Client: The target is a protein from the bacterium Photorhabdus luminescens subsp. laumondii TTO1, and the chain modelled may be one domain of it. The binder is a nanobody.

Target sequence: MHNDKTDAYVKRFNQVFNYIERHLDEPLTLEQLSEVANFSRYHFHRQFANYCGIPVGRYIQLMRLKRASYLHYLNFVHEVATHELLTDIYLPLK

Starting nanobody: DVQLQESGGGLVQAGGSLRLSCAASGSIRSFFNIGWWRQAPGKEREFVARIIIGSGADLADSVKGRFTISIDSAENTLALQMNRLKPEDTAVYYCFALGNGFYWGQGTQVTVSS

Modelled complex:
Amino acid sequence: MHNDKTDAYVKRFNQVFNYIERHLDEPLTLEQLSEVANFSRYHFHRQFANYCGIPVGRYIQLMRLKRASYLHYLNFVHEVATHELLTDIYLPLK
Amino acid sequence: DVQLQESGGGLVQAGGSLRLSCAASGSIRSFFNIGWWRQAPGKEREFVARIIIGSGADLADSVKGRFTISIDSAENTLALQMNRLKPEDTAVYYCFALGNGFYWGQGTQVTVSS
Repeated sequence: MHNDKTDAYVKRFNQVFNYIERHLDEPLTLEQLSEVANFSRYHFHRQFANYCGIPVGRYIQLMRLKRASYLHYLNFVHEVATHELLTDIYLPLK
Repeated sequence: DVQLQESGGGLVQAGGSLRLSCAASGSIRSFFNIGWWRQAPGKEREFVARIIIGSGADLADSVKGRFTISIDSAENTLALQMNRLKPEDTAVYYCFALGNGFYWGQGTQVTVSS
């Protein structure tokens, strides 16, 4: 049995992800993204949150932080002891 | 080019337990969320549980109190502990992650018999 409904949503959201990535440094609106997905704005927002677990605005924010390497720096901070990051002289001991 | 691989599925009697595992080819901490969906025969895929960056665990109402989701950072795996299993939990369980796109595993069959 084909999983047509989920496959269709995945295809449409792949187009949205590609659009967001190509236009990440530009203003992005719910209207633009819903048009890319060929959904109404309300349906797009609802289904994006359903499948992605976060609202599209939050997704865009996270993608922008990732491009700026902030998520990589935050992951590094969590791996390194806090006192090493707060000292006046931050020197990795290894 | 992220790859997700599920394991731990199988046949179990009602009331029993199973633990599913999902291994990722990249760092599990790099995803915006990671979790589990399931699909029973003839039904649409449905959300089960996920861990969202900065927020923690989110579980479907139908599994709250019975299922627990966790990340083992040292093993770089996502786990789903399923307790007090019911026949209606019978489904293919898919590991799912969100990053710069959707990533899905191949699925693992869970069958709960009476």

Residues are numbered straight along each chain, not by an antibody scheme. Where does the nanobody sit, and how firm is the evidence?

Consultant: Every structure and binding outcome here is computed, not measured. In the model, the nanobody covers a mostly helical patch of the target with some loop beside it. The centre is greasy: binder Leu98 and Phe102, both in CDR3, lie against target residues including Phe17 and Cys52, and Leu98 also reaches target Ile54 and Tyr59. Binder Phe32, in CDR1, rests on target Tyr59, Leu62 and Met63. Around this core are polar contacts. The side chains of binder Asn33 (CDR1) and Arg50 (CDR2) hydrogen-bond to the target backbone at Cys52 and Asn50, and framework residue Glu44 pairs with target Lys5, negative charge against positive. The starting design is the first parent; an edit is carried forward only if it ranks better.

Client: Take Gly99Arg, in CDR3. What does the glycine do, and does the edit help?

Consultant: Gly99 has no side chain to offer, but its backbone hydrogen-bonds to target Tyr59. The variant ranks worse than the parent, so glycine stays. Arg99 keeps that backbone bond, yet the whole pose shifts and binder Leu98 loses target Ile54. A likely reason is bulk: a long side chain replaces none at all.

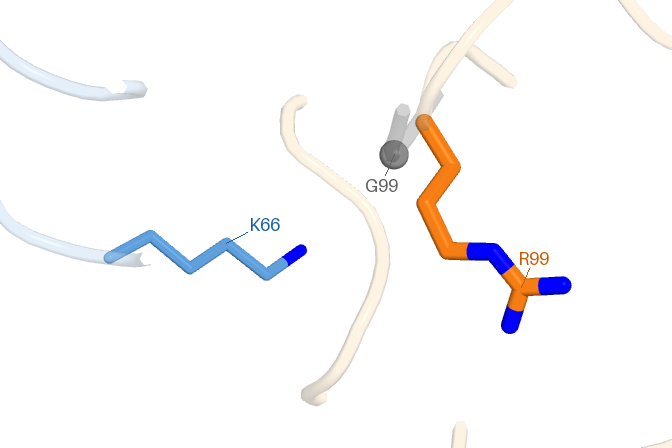
Gly99Arg in close-up, with the old residue in gray, the new one in orange and target Lys66 in blue. Only one of the repeated predictions is pictured each time, with dashes for its possible hydrogen bonds; the text counts only contacts that most of the models share.

Client: And Phe96Leu, also in CDR3?

Consultant: Phe96 sits at the edge of the contact, just brushing target Tyr51. With leucine there, the variant is less likely to bind, by the model, and the parent is unchanged. Leu96 still grazes Tyr51, but the pose moves and neighbouring Leu98 gives up target Phe17, Ile54 and Tyr59. Perhaps the flat aromatic ring supports the loop in a way the smaller leucine cannot.

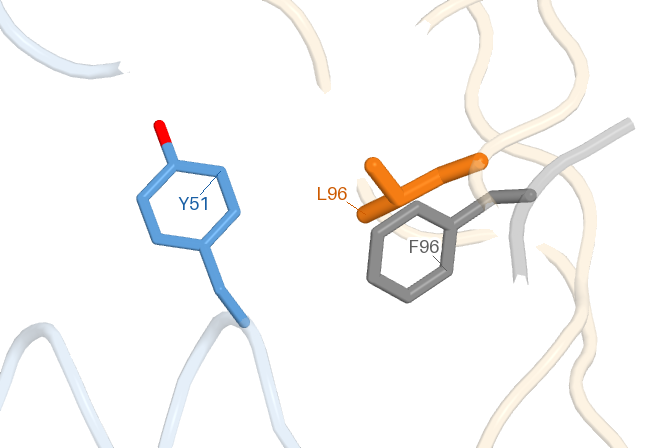
Phe96Leu in close-up, with target Tyr51.

Client: Arg50Leu puts a greasy residue in CDR2. What is at stake?

Consultant: Two contacts: the arginine side chain hydrogen-bonds to the backbone of target Asn50 and lies against target Gly53. The variant ranks far worse, and Arg50 is retained. The model finds no binding arrangement it trusts, so there are no new contacts to read. Leucine is shorter, uncharged and unable to hydrogen-bond through its side chain, which probably explains much of the loss.

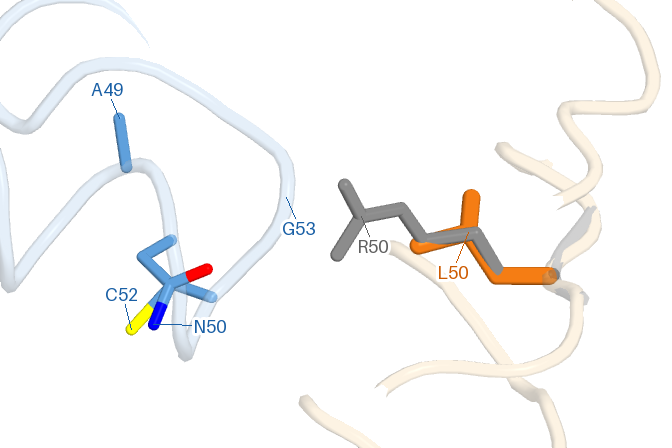
Arg50Leu laid onto the earlier design's pose, with target Ala49, Asn50, Cys52 and Gly53.

Client: What about Arg29Phe in CDR1?

Consultant: Arg29 makes no lasting contact with the target. Even so, the variant ranks worse than the parent and is set aside. Phe29 finds no stable partner either, while framework Trp37 picks up target Asn50. These contacts don't explain the drop.

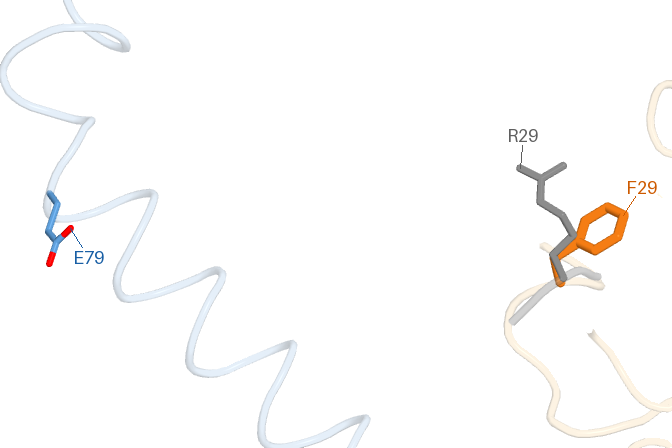
Arg29Phe in close-up, with target Glu79.

Client: Back to position 50, with Arg50His. Histidine is at least polar. Is that enough?

Consultant: The parent still has Arg50 bonded to the Asn50 backbone and resting on Gly53 of the target. By the model, the histidine variant is less likely to bind, though the fall is smaller than with leucine. His50 keeps Gly53 but loses the hydrogen bond; elsewhere, binder Phe32 gains target Lys66. The shorter side chain may simply not replace arginine's reach and charge.

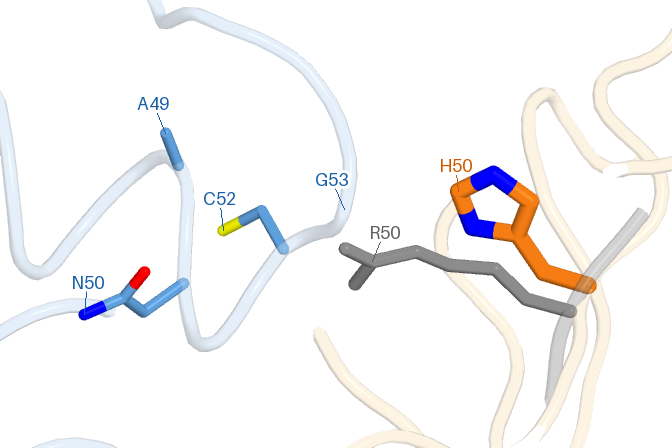
Arg50His in close-up, with target Ala49, Asn50, Cys52 and Gly53.

Client: Ile52Leu, again in CDR2, swaps one greasy residue for another of the same size. Does it matter?

Consultant: Ile52 has only a light touch on target Gly53 and Ile54. The variant ranks level with the parent, so isoleucine remains. Leu52 sits more firmly against Gly53, with no predicted benefit. Two nonpolar side chains of equal size are probably close to interchangeable here.

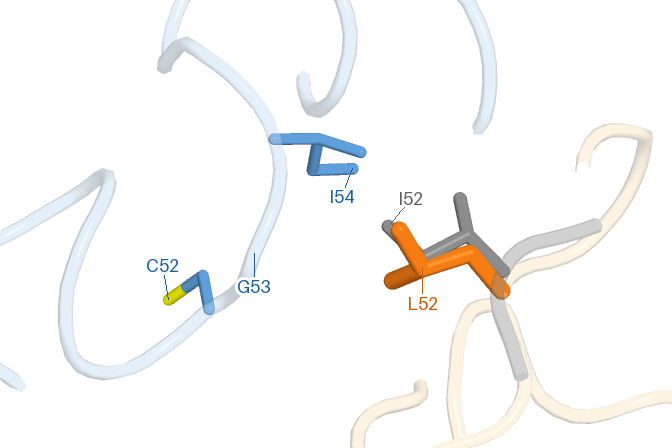
Ile52Leu in close-up, with target Cys52, Gly53 and Ile54.

Client: Now Asn33Trp in CDR1. What would the tryptophan replace?

Consultant: It replaces a modest polar side chain that hydrogen-bonds to the backbone of target Cys52. The outcome is a large predicted loss: the variant ranks far worse, and Asn33 stays. No dependable pose emerges, so any new contacts are unknown. Tryptophan is much larger than asparagine, and crowding is the plainest guess.

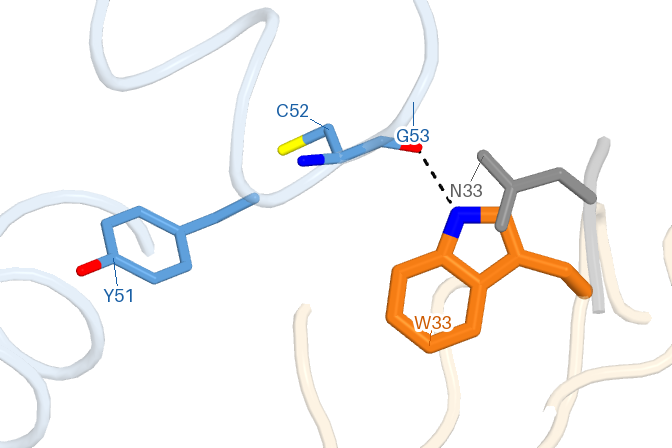
Asn33Trp in close-up, with target Tyr51, Cys52 and Gly53.

Client: Phe102Ile shrinks a large CDR3 residue. What does the phenylalanine hold?

Consultant: A broad greasy surface: target Val10, Phe13, Phe17, Tyr51 and Cys52. The variant ranks better and becomes the new parent, so Ile102 is carried forward. This comes despite a smaller footprint, since Ile102 keeps only Phe17 and Cys52. Binder Phe32 gains target Lys66, while Arg50 loses its hydrogen bond to Asn50. The contact list alone would not predict a gain; a compact side chain may fit this crowded spot with less strain.

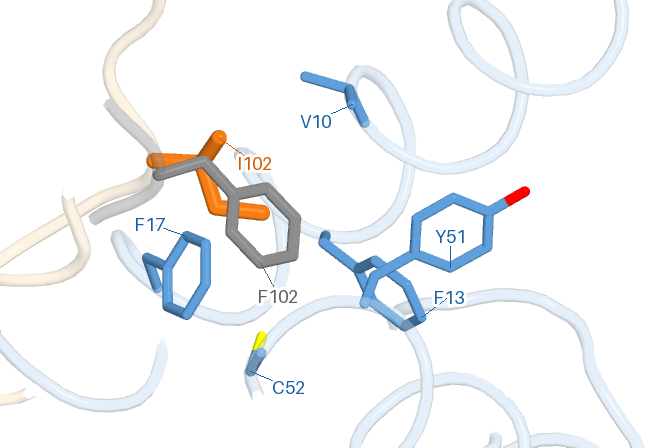
Phe102Ile in close-up, with target Val10, Phe13, Phe17, Tyr51 and Cys52.

Client: On that parent, consider Leu98Ile. It keeps the size and the greasiness.

Consultant: Leu98 is the central CDR3 contact, lying against target Phe17, Cys52, Ile54 and Tyr59. The variant ranks far worse, so leucine holds its place. Ile98 keeps Phe17 and Cys52 but loses Ile54 and Tyr59, and the pose shifts, even though Asn33 and Arg50 both form hydrogen bonds to the target backbone. As size and polarity barely change, the side chain's shape is the likely culprit.

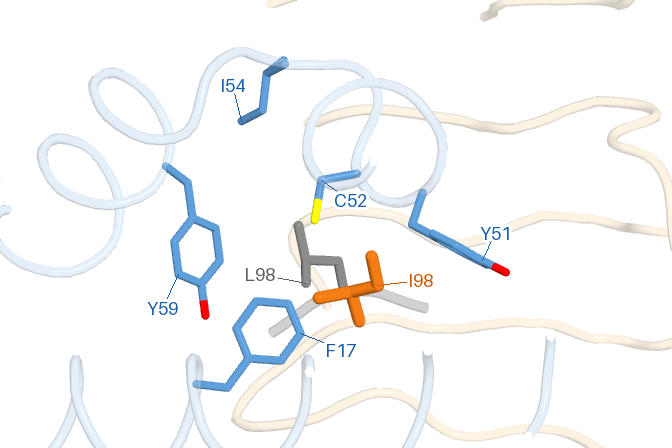
Leu98Ile in close-up, with target Phe17, Tyr51, Cys52, Ile54 and Tyr59.

Client: Gly54Leu adds a side chain in CDR2. Is there anything for it to reach?

Consultant: Gly54 itself has no settled contact with the target. The variant ranks about the same as the parent and is not adopted. Leu54 only skims target Arg58 and Thr87, while Ile102 gains target Val10. A greasy side chain with so little to cover probably has little to contribute.

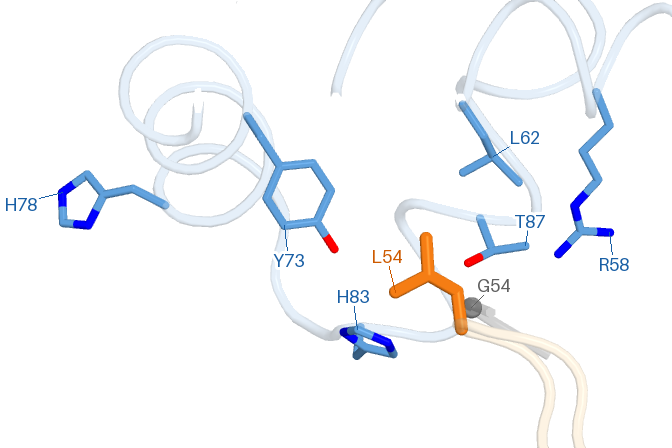
Gly54Leu in close-up, with target Arg58, Leu62, Tyr73, His78, His83 and Thr87.

Client: And Gly101Pro, in CDR3?

Consultant: Gly101 lightly touches target Phe17 and Tyr59. The proline variant is less likely to bind, by the model, and the parent stands. Pro101 lies against target Asn14 in a shifted pose, and Leu98 loses Ile54. Proline is rigid where glycine is flexible, so the loop may be unable to keep its preferred shape.

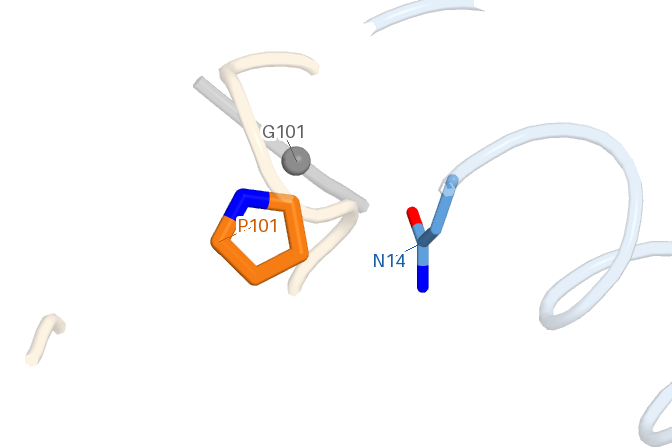
Gly101Pro, with the old binder laid onto the new pose and target Asn14 drawn.

Client: Position 102 again: Ile102Met. Could a longer greasy side chain recover lost contacts?

Consultant: In the parent, Ile102 touches target Phe17 and Cys52. The variant ranks far worse, and isoleucine stays. Met102 does recover Val10, Phe13 and Tyr51, and its backbone hydrogen-bonds to Asn14. But the pose shifts, and Leu98 loses both Ile54 and Tyr59. More contacts at 102 do not pay here, perhaps because a long, flexible side chain fits less neatly than a compact one.

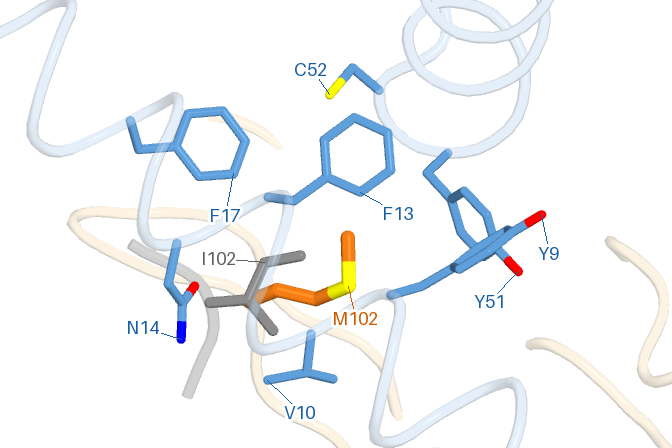
Ile102Met in close-up, with target Tyr9, Val10, Phe13, Asn14, Phe17, Tyr51 and Cys52.

Client: Phe96Tyr keeps the ring and adds a hydroxyl. How does that fare?

Consultant: Phe96 makes slight contact with target Tyr51 and Cys52. The variant ranks worse, so phenylalanine is kept. Tyr96 still meets Tyr51, and binder Asn100 gains a hydrogen bond to target Lys66, but Phe32 loses Lys66 and Ile53 loses Leu62. The added polar group may be unwelcome in a greasy setting.

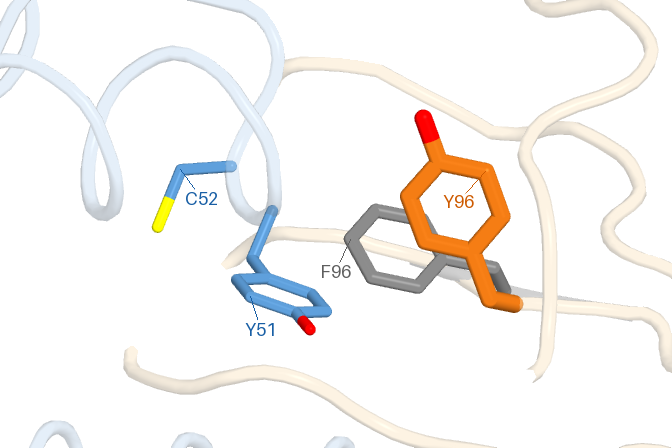
Phe96Tyr in close-up, with target Tyr51 and Cys52.

Client: Leu98Met is another greasy swap at the centre. Does flexibility help there?

Consultant: Leu98 still spans target Phe17, Cys52, Ile54 and Tyr59. With methionine, the variant ranks far worse and the parent is unchanged. The model offers no pose worth reading for contacts. Methionine is longer and floppier than leucine, which may suit this close-packed position poorly.

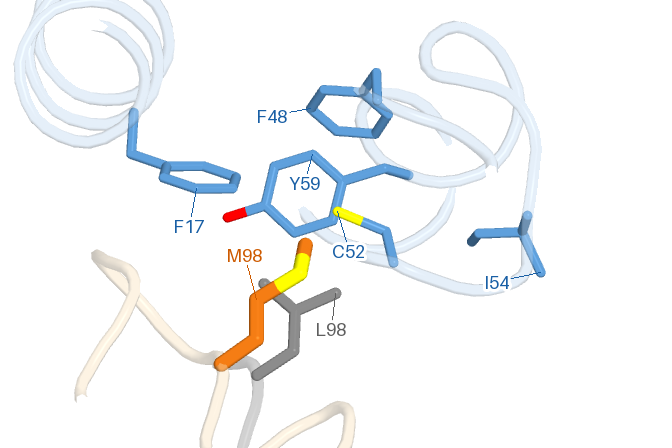
Leu98Met in close-up, with target Phe17, Phe48, Cys52, Ile54 and Tyr59.

Client: Gly99Ser revisits position 99 with a much smaller side chain than arginine. What changes?

Consultant: Gly99 contributes its backbone hydrogen bond to target Tyr59. The serine variant is more likely to bind, by the model, and becomes the parent, now carrying Ile102 and Ser99. The same backbone bond remains and no new contact appears, so the contacts don't account for the gain. They do suggest that a small side chain is tolerated here.

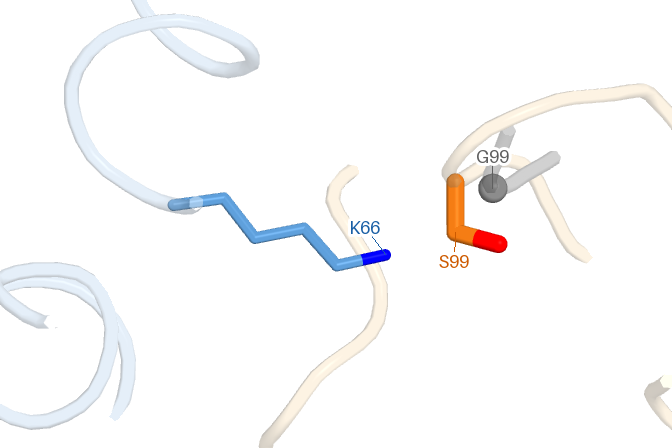
Gly99Ser in close-up, with target Lys66.

Client: Asn33Val trades a polar CDR1 residue for a small greasy one. Is the lost hydrogen bond a problem?

Consultant: Asn33 bonds through its side chain to the backbone of target Cys52, and valine cannot. Yet the variant ranks better, and Val33 joins Ile102 and Ser99 in the new parent. Val33 lies against target Ile54, and Arg50 regains contact with Gly53. Greasy contact with Ile54 probably outweighs the missing bond, and valine avoids tryptophan's bulk.

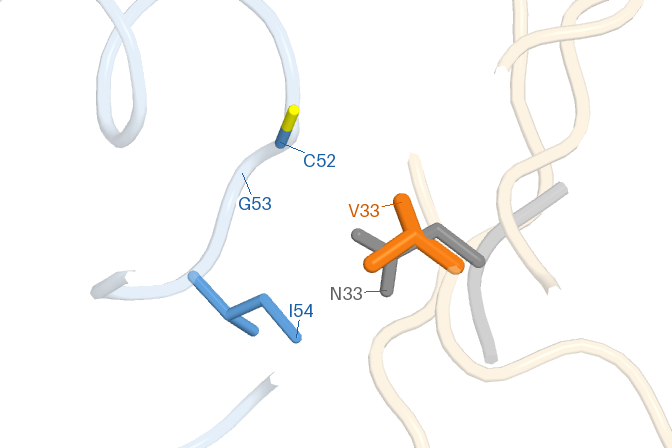
Asn33Val in close-up, with target Cys52, Gly53 and Ile54.

Client: Leu98Gln keeps roughly the length of leucine but makes it polar. Does the centre accept that?

Consultant: Leu98 covers target Phe17, Cys52, Ile54 and Tyr59. The variant ranks far worse, and leucine stays. Gln98 still touches Phe17 and Cys52 and hydrogen-bonds to Tyr59, but it loses Ile54, as does Val33, and the pose shifts. A polar side chain is probably costly in such greasy surroundings.

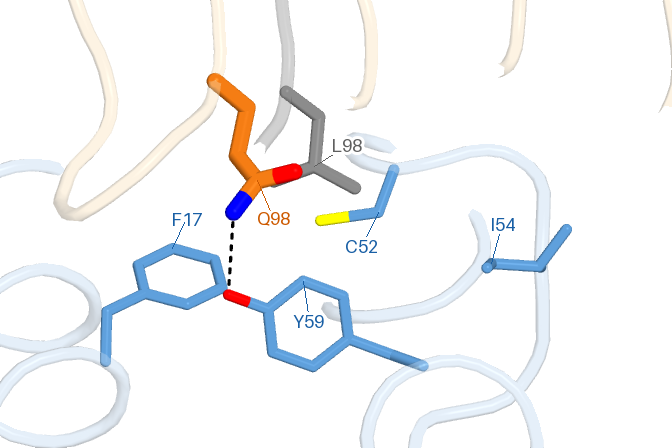
Leu98Gln in close-up, with target Phe17, Cys52, Ile54 and Tyr59.

Client: Arg50Tyr, in CDR2, tries an aromatic residue. What does the arginine do in this parent?

Consultant: It rests on target Gly53, without its original hydrogen bond to Asn50. The variant ranks far worse, and Arg50 stays. No trustworthy pose results. Tyrosine lacks arginine's positive charge and is a stiff ring rather than a flexible chain; either could matter.

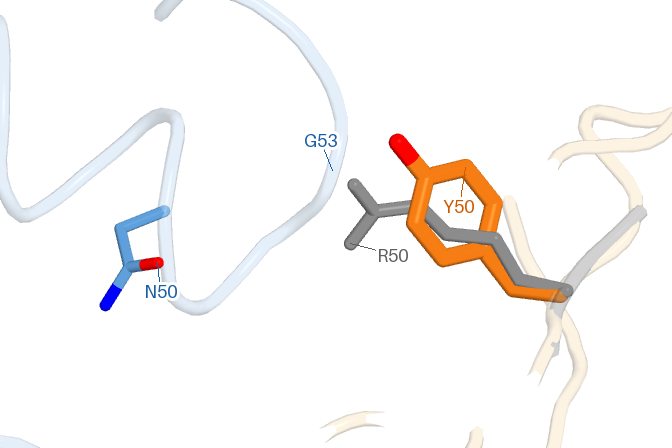
Arg50Tyr laid onto the earlier design's pose, with target Asn50 and Gly53.

Client: Which design is the overall best, then?

Consultant: The parent carrying Asn33Val, Gly99Ser and Phe102Ile. It ranks far better than the starting design, with a confidently modelled interface, though whether it really binds is unknown.

Final nanobody: DVQLQESGGGLVQAGGSLRLSCAASGSIRSFFVIGWWRQAPGKEREFVARIIIGSGADLADSVKGRFTISIDSAENTLALQMNRLKPEDTAVYYCFALSNGIYWGQGTQVTVSS

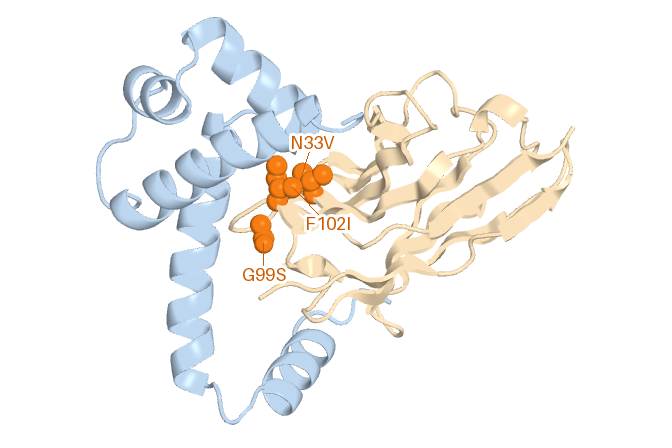
The whole final complex, with the target in pale blue, the binder in pale orange and the side chains that differ from the start as orange spheres.

Client: What does this target want from a binder?

Consultant: The predictions favor a greasy, closely fitted centre. Binder Leu98 matters most among the positions tested: isoleucine, methionine and glutamine all bring large predicted losses, so keep leucine against target Phe17, Cys52, Ile54 and Tyr59. At 102, choose compact isoleucine over phenylalanine, and avoid methionine, even though both alternatives touch more of the target. At 33, a small greasy valine beside target Ile54 is favored over asparagine, while tryptophan looks far too large.

Around that centre, keep Arg50 near target Gly53; leucine, tyrosine and, less severely, histidine all fall short. Position 99 favors serine over glycine, for reasons the contacts don't show, and disfavors bulky arginine. Keep Phe96, since both leucine and tyrosine rank worse, and avoid proline at 101. Arg29 is also better left alone, though the reason is unclear. Positions 52 and 54 gain nothing from leucine. Phe32, against target Tyr59, Leu62 and Met63, and Glu44, beside target Lys5, persist in the final interface, but no edit tests either directly.

The broader lesson is that counting contacts can mislead: by these predictions, a side chain that fits and leaves Leu98 in place is worth more than one that simply touches more.